The target is a bacterial GDP-mannose pyrophosphatase, or possibly one domain of it.

Target sequence: MIRNIYNGRVVTLNIETVQLPNGVTVDLETIRHPGAAAVVPVKDDGTVVLIRQFRHAAGGFIYEIPAGKLNPGEDPLHCASRELEEEVGYRAASFVLLTSIFTAPGFADEVIHIYQATGLTKGRQQLDRDEVLEVVEMPLAEAVRKIAEGTIRDAKTIVGVQAAYLRGIAR

The site centres on a target strand that includes A93, S94, F95 and V96, with R91 and T118 nearby. Helices flank it, one carrying L77 and H78, another L166, R167 and I169.

The binder is a 68-residue minibinder with this starting sequence: DEEKEVELENGYTMIYKSKEKDGFIFIKVKLITKDGKVKKGESIIYKEDEEKMPKTIEIIVKNLLKQN

Predicted complex (target, then binder):
Amino acid sequence: MIRNIYNGRVVTLNIETVQLPNGVTVDLETIRHPGAAAVVPVKDDGTVVLIRQFRHAAGGFIYEIPAGKLNPGEDPLHCASRELEEEVGYRAASFVLLTSIFTAPGFADEVIHIYQATGLTKGRQQLDRDEVLEVVEMPLAEAVRKIAEGTIRDAKTIVGVQAAYLRGIAR
Amino acid sequence: DEEKEVELENGYTMIYKSKEKDGFIFIKVKLITKDGKVKKGESIIYKEDEEKMPKTIEIIVKNLLKQN
């Protein structure tokens, strides 16, 4: 049984009554999300292209890989390519799907499809009026160090950057 | 839309296909190593850039060969 509480621009909040596999019936606060694609853009010289984006929920600017929500019916690859160009002004010739992650499965069904992108060329940056971000480029190894130090704390960014790093080493 | 299979000089097998949708061409490449491992890459280009597809596939393969 599903009771809709709120329909927003981004999320739908429901109270969903479910019987768990152990037989217990519970009311779960459940957020429905359209999903997203994210991109780890890596230049030929090993530089990763990140953003520093203002996130109200995080209390300020945080490092992220470029990402955005899927439009209705949008293929994740199309979303990844579009968001890469819109946010950081690059097009890419090659994408590899690194993984798809649940972000907060305890209460939300959001899935982010994370790609690595290479063969970068100049495109056109086009930010929405409510996006506050700047492009930051650094060696991929430095991004990994920032994860270890706690400077990069965004989950999709941690997963994507580390996955890209591992694919680039001989092991 | 048709899948093509090509044997590369290094003994690897490349399988690729494309699909046109909504003004874009979606390209998928699968590279099968000699020991049977599968590497996958993809790209998307505008339909008007269709003549660039051979170069795009070349770039995908180059990047897959550089990875574990």

Its fourth strand lies against the target strand, joined by a backbone hydrogen bond between binder E42 and target F95, while its helix and tail cover the adjoining surface. All structures described here, and all gains, losses and neutral effects, are computed estimates rather than measurements.

## Round 1

Q: Is the V38I+Q67M variant predicted to bind better than, worse than, or the same as the starting design?

A: Far better. In the binder's tail, Q67 hydrogen-bonds to target R167 and rests against it. Methionine gives up that bond but stays against R167 and also reaches target V96, whose nonpolar surface plausibly suits a flexible hydrophobic side chain. In this variant, binder N68 hydrogen-bonds to the backbone of target L166, R167 and I169. Position 38, on the fourth strand, has no lasting target contact before or after, though an indirect contribution is possible. Both substitutions enter the running best.

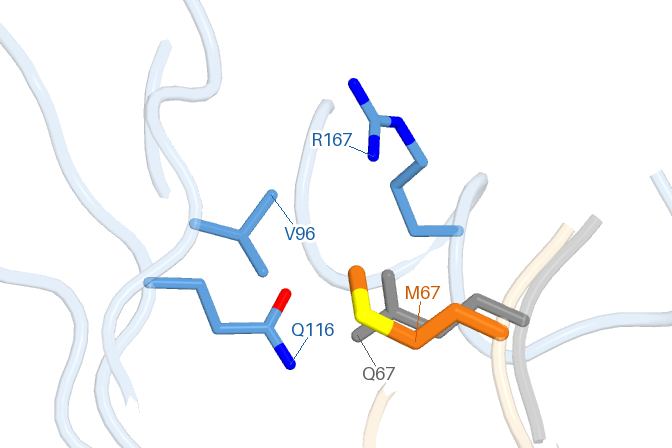
Q67M with target V96, Q116 and R167; in close-ups the old side chain is gray, the new one orange and the target's residues blue. Each close-up shows one of several predicted models, with close polar atoms joined by dashes; a bond that most other predictions lack is treated as absent in the text.

## Round 2

Q: Is F24W+T56N worth making in the binder?

A: Not for binding; little change is expected. On the third strand, tryptophan keeps the contact of F24 with target H78 and adds a hydrogen bond to it. In the helix, asparagine settles against target A93, which T56 only grazes. However, hydrogen bonds from binder N63 to target T118 and from binder N68 to target I169 disappear, so gains and losses may cancel. The running best stays.

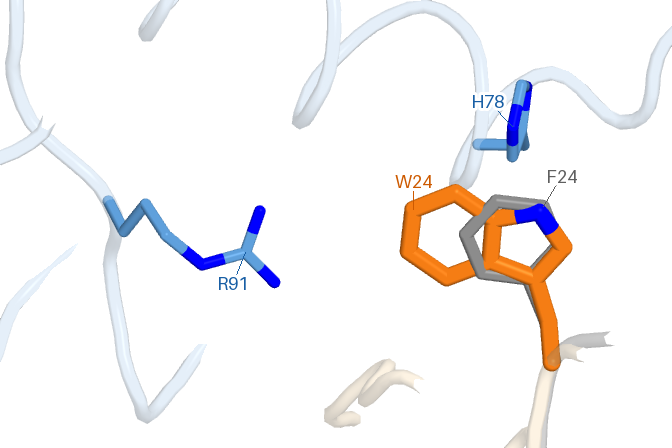
F24W with target H78 and R91.

## Round 3

Q: What is the expected affinity change for N63Y+N68D?

A: A large decrease. Tyrosine at helix position 63 still touches target T118 and extends to target G119 and D44, but its hydrogen bond goes to D44 instead of T118. At the binder's end, aspartate loses the bonds N68 makes to the target backbone and simply rests on target A170. Its side chain cannot donate hydrogen bonds as an amide can, which may explain part of the loss. Neither substitution is kept.

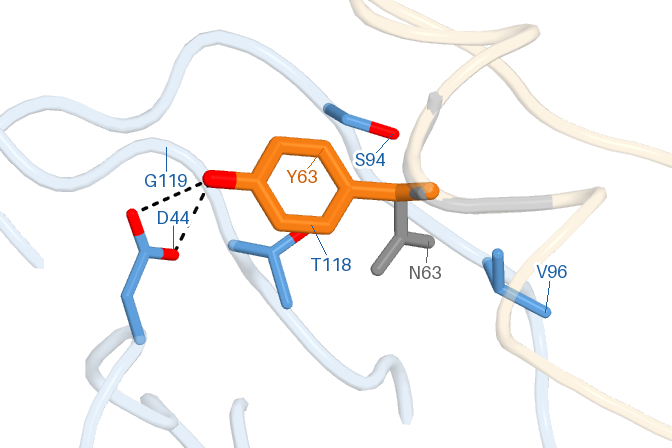
N63Y with target D44, S94, V96, T118 and G119.

## Round 4

Q: Is E42P+S43R+I59V expected to increase the binder's affinity for the target?

A: No; a large decrease is expected. The variant cannot be placed reliably on the target and is dropped. In the running best, E42 lies against target L77 and pairs with the F95 backbone, S43 hydrogen-bonds to the backbone of target A93, and helix residue I59 touches A93. Proline lacks a backbone NH and could disrupt strand pairing, while arginine may be too bulky to replace serine.

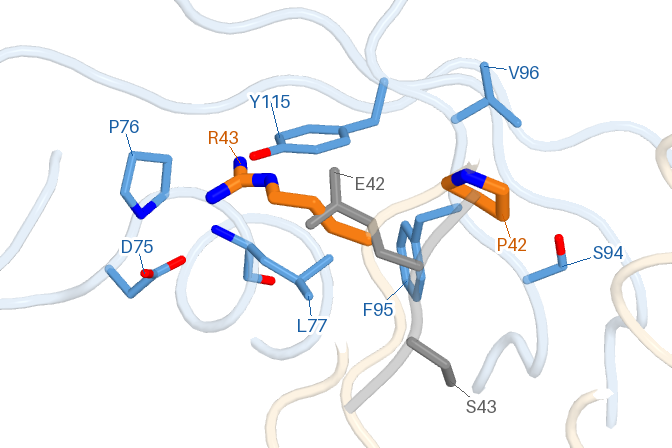
E42P+S43R, laid onto the earlier design's pose, near target L77, S94, F95 and V96.

## Round 5

Q: Is E42Y+I60T predicted to be better, worse, or the same as the running best for binding?

A: Much worse. No dependable binding arrangement emerges, so the new contacts are unknown. Tyrosine puts a large ring where E42 meets target L77, and threonine shrinks the nonpolar side chain with which helix residue I60 meets target S94. Either could unsettle the fit, and neither is retained.

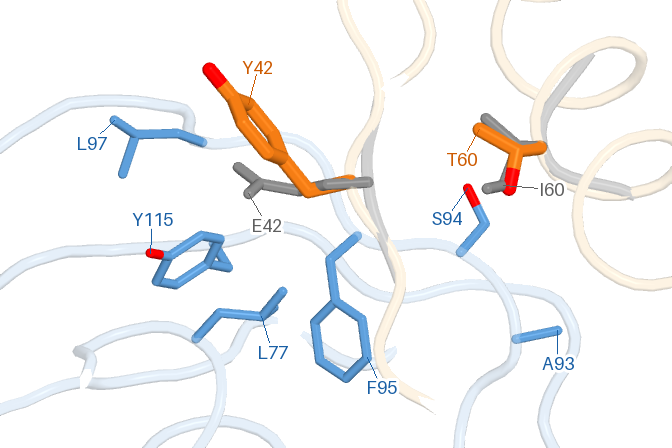
E42Y+I60T, laid onto the earlier design's pose, near target L77, A93, S94 and F95.

## Round 6

Q: Would K37L+E42N+I59F be worthwhile?

A: Probably not; binding is predicted to fall. Asparagine 42 preserves the contact with target L77 and the pairing with F95, adding packing and a side-chain hydrogen bond to F95. Phenylalanine 59 spreads beyond target A93 to S94, T118 and G119. Binder position 37 makes no regular contact either way, and binder N68 loses its bond to target L166. These mostly added contacts do not readily explain the decline. The running best stands.

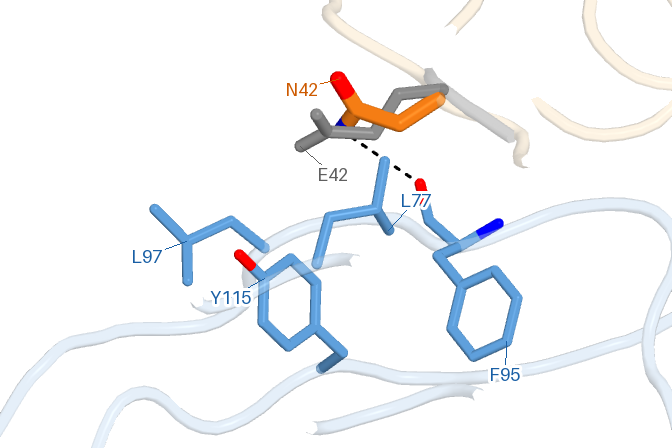
E42N with target L77, F95, L97 and Y115.

## Round 7

Q: What affinity change is expected for K37D+E42V?

A: A large decrease. The variant has no trustworthy position on the target and is set aside. Valine generally suits strands, but may be too short to meet target L77 as E42 does. Binder K37 has no persistent target contact, though reversing its charge could affect the fold or the overall electrostatics.

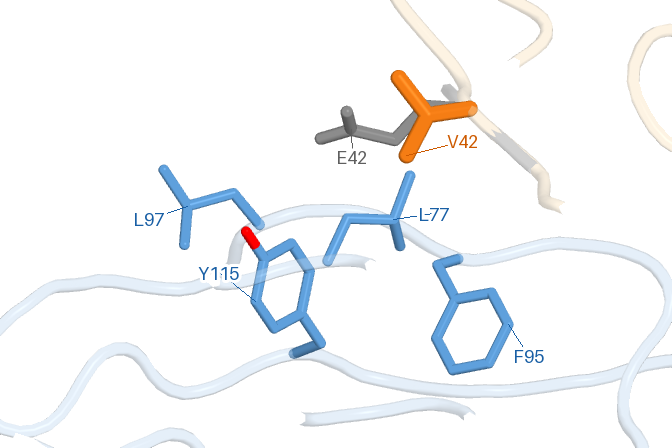
E42V with target L77, F95, L97 and Y115.

## Round 8

Q: Is E42F+Y46P expected to raise affinity?

A: No; a steep drop is expected. Both substitutions alter the fourth strand, where E42 meets target L77 and F95, and Y46 leans on target R91. Proline removes that aromatic contact and may distort the strand, but with the variant's placement uncertain, its effect cannot be separated from phenylalanine's. Neither carries forward.

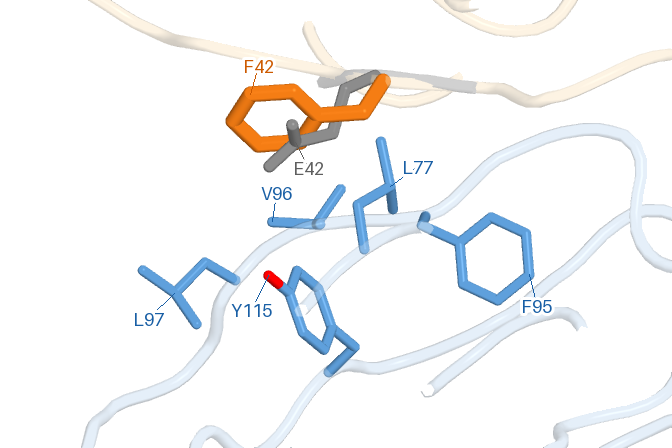
E42F with target L77, F95, V96, L97 and Y115.

## Round 9

Q: Compared with the running best, is predicted binding for Y12N+E42F better, worse, or the same?

A: Far worse. Again no convincing complex forms, and the variant is discarded. Binder Y12, on the second strand, has no stable target contact, which casts suspicion on phenylalanine replacing E42 beside target L77. Still, losing the Y12 ring could weaken the binder's own fold.

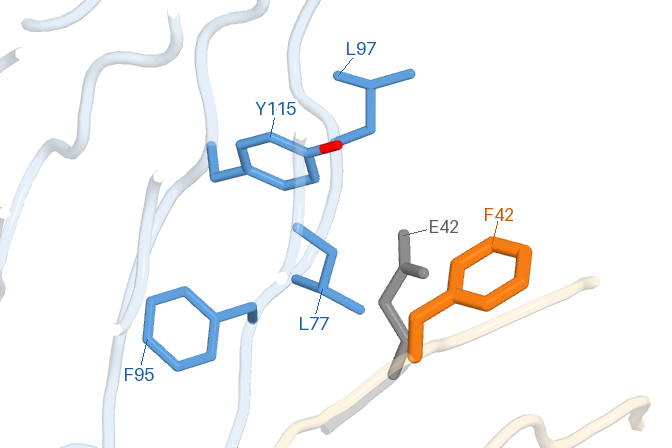
E42F with target L77, F95, L97 and Y115.

## Round 10

Q: How about K21L+E42D+N68I for the binder: is it worth it?

A: Probably not; binding is predicted to fall sharply. The new contacts cannot be read with confidence. Aspartate keeps the charge of E42 but offers less reach toward target L77, and isoleucine cannot reproduce the side-chain bonds from N68 to target L166 and I169. Binder K21, on the second strand, only brushes target G73. Negative charge at position 42 is not enough to sustain this combination, and the running best remains.

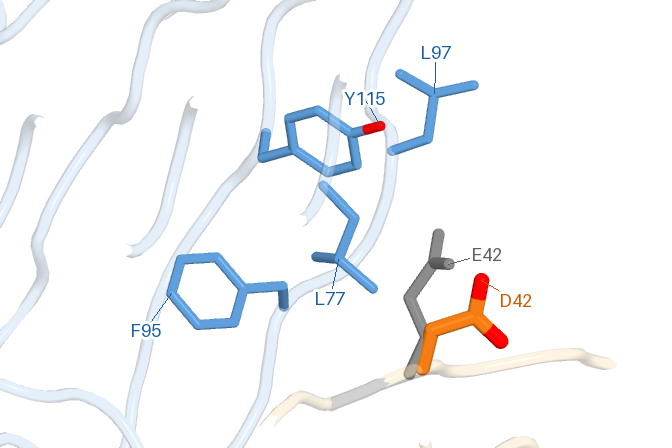
E42D with target L77, F95, L97 and Y115.

## Round 11

Q: What is the expected effect of K40E+N63D on affinity?

A: A large decrease. Fourth-strand position 40 only skims target V96 as either residue. Aspartate 63 keeps the packing and hydrogen bond with target T118 and adds a bond to S94. Yet the binder's tail loosens: M67 leaves target V96, and N68 loses its bonds to target L166 and R167. The added negative charge may shift how the binder sits. The pair is not kept.

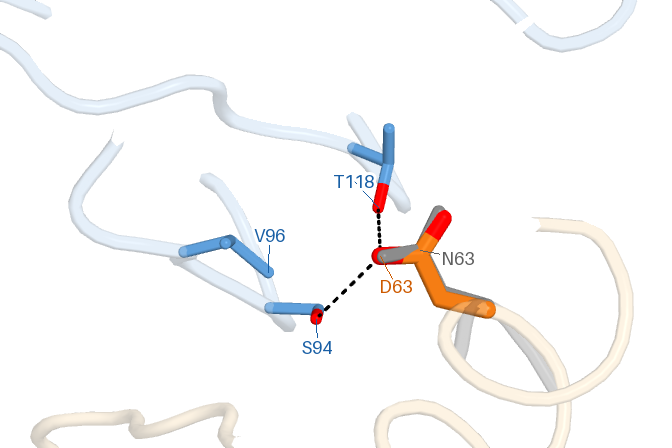
N63D with target S94, V96 and T118.

## Round 12

Q: Is K40A+N63Q expected to strengthen binding?

A: No; a decrease is expected. Alanine, like K40, scarcely reaches target V96. Glutamine 63 retains the interactions with target T118 and also touches S94. Elsewhere, binder K66 gains a salt bridge with target D44, while binder N68 loses its bond to target I169. The longer amide might displace the tail, but the contacts give no clear explanation. The running best is unchanged.

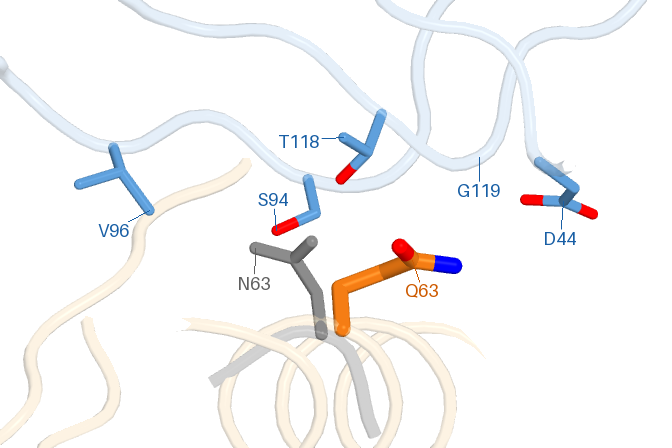
N63Q with target D44, S94, V96, T118 and G119.

## Round 13

Q: Is K40A+E42L predicted to bind better than, worse than, or the same as the running best?

A: Much worse. The variant finds no reliable seat on the target and is dropped. Binder K40 has only a glancing contact with target V96 to lose, whereas E42 engages target L77 and F95. Leucine looks a natural partner for those nonpolar residues, so the result suggests that hydrophobicity alone is insufficient, although K40A may share responsibility.

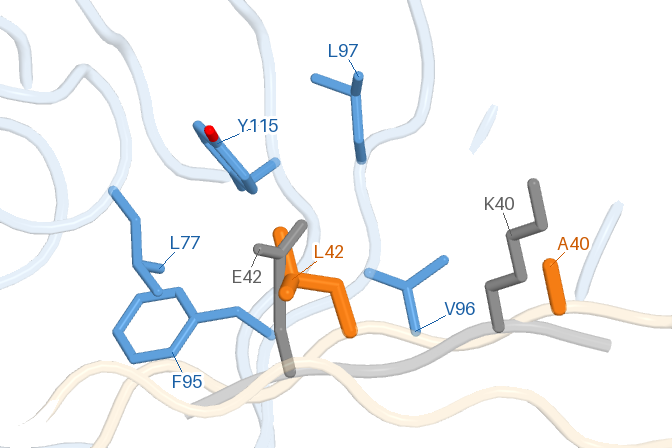
K40A+E42L, laid onto the earlier design's pose, near target L77, F95 and V96.

## Round 14

Q: Is E42I+I44E+N68V worth adopting?

A: Probably not; a large loss of binding is predicted. With no credible bound structure, only the old contacts offer clues. Glutamate introduces charge where binder I44 lies against target L77 and H78, isoleucine adds branching at position 42 beside L77, and valine removes the N68 amide that bonds to the target backbone. Any of these could contribute, and none is retained.

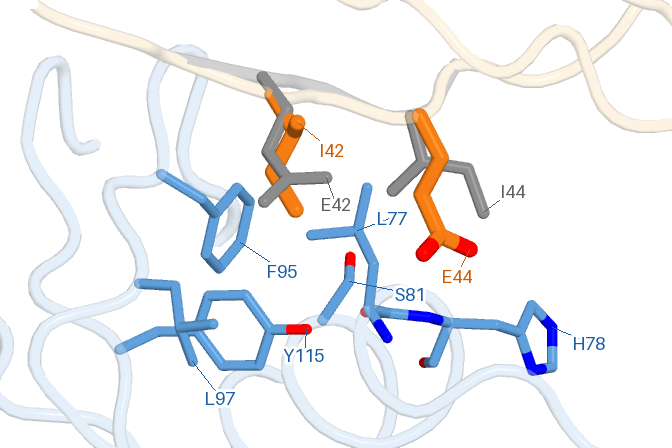
E42I+I44E, laid onto the earlier design's pose, near target L77, H78, S81 and F95.

## Round 15

Q: What is the expected affinity change for D1G+D49E+T56N?

A: An increase. Binder loop residue D49 has no lasting target contact, but glutamate, one methylene longer, forms a salt bridge with target R91. Asparagine 56 again turns a light touch on target A93 into packing, while position 1 makes no consistent contact either way. The gain comes even though binder K52 approaches the like-charged R91 and binder N63 loses its hydrogen bond to target T118. Since T56N also appears in the neutral round 2, the salt bridge is a plausible cause, though it is not isolated. All three substitutions join the running best.

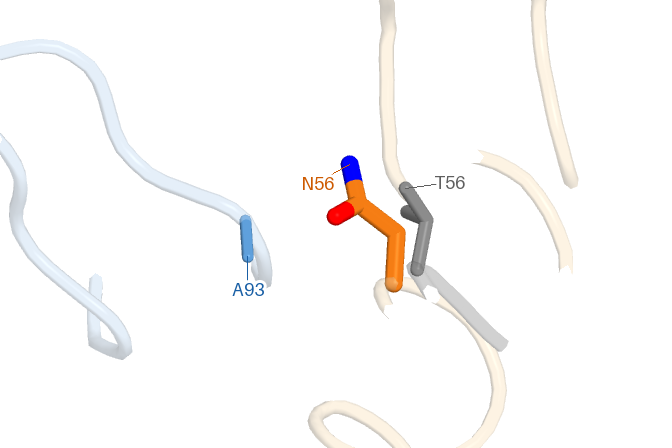
T56N with target A93.

## Round 16

Q: Is E42Y+N63Q expected to increase affinity over the running best?

A: No; a large decrease is expected. Tyrosine 42 keeps the contact with target L77 and the backbone pairing with F95, and also lies against F95. However, binder I44 loses L77, perhaps displaced by the ring. Glutamine 63 trades packing on target T118 for faint contacts there and nearby, and binder N68 loses its backbone bond to target R167. Binder K52 moves away from target R91, apparently without compensating. Neither substitution is kept.

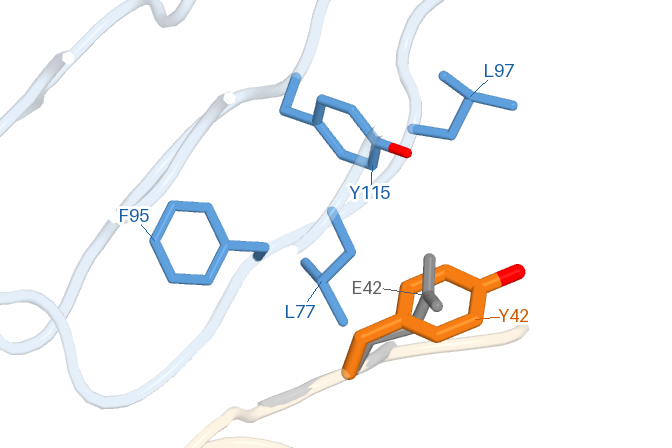
E42Y with target L77, F95, L97 and Y115.

## The resulting design

The best design overall comes from round 15. It carries D1G+V38I+D49E+T56N+Q67M and is predicted to bind far better than the start, with a confidently modelled interface.

Final sequence: GEEKEVELENGYTMIYKSKEKDGFIFIKVKLITKDGKIKKGESIIYKEEEEKMPKNIEIIVKNLLKMN

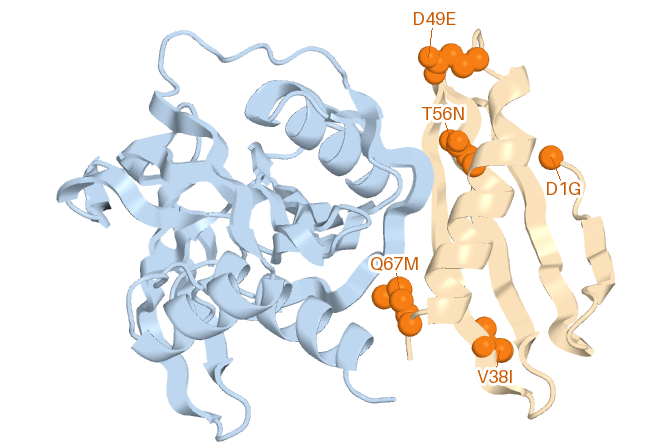
The whole final complex, with the target pale blue, the binder pale orange and side chains that differ from the start as orange spheres.

The predictions favor a binder strand that hydrogen-bonds to the backbone of target F95 and A93 through E42 and a small, polar S43. Around it they favor aromatic or hydrophobic side chains: F24, F26 and I44 over the patch formed by target D75, L77 and H78, Y46 against target R91, and I59 and I60 on target A93 and S94. The improved designs add a flexible nonpolar M67 for target V96 and R167, then an acidic E49 long enough to reach R91 and an amide at 56 against A93, each introduced alongside other changes. Asparagine is preferred at binder positions 63, beside target T118, and 68, against the target backbone near R167.

The predictions argue against replacing binder E42, N63 or N68, putting proline in the pairing strand, or placing charge at binder position 44. Every such variant is predicted to bind less well, although each carries several substitutions. Extra local contacts are no guarantee of a predicted gain, particularly when the binder's tail loses part of its hold.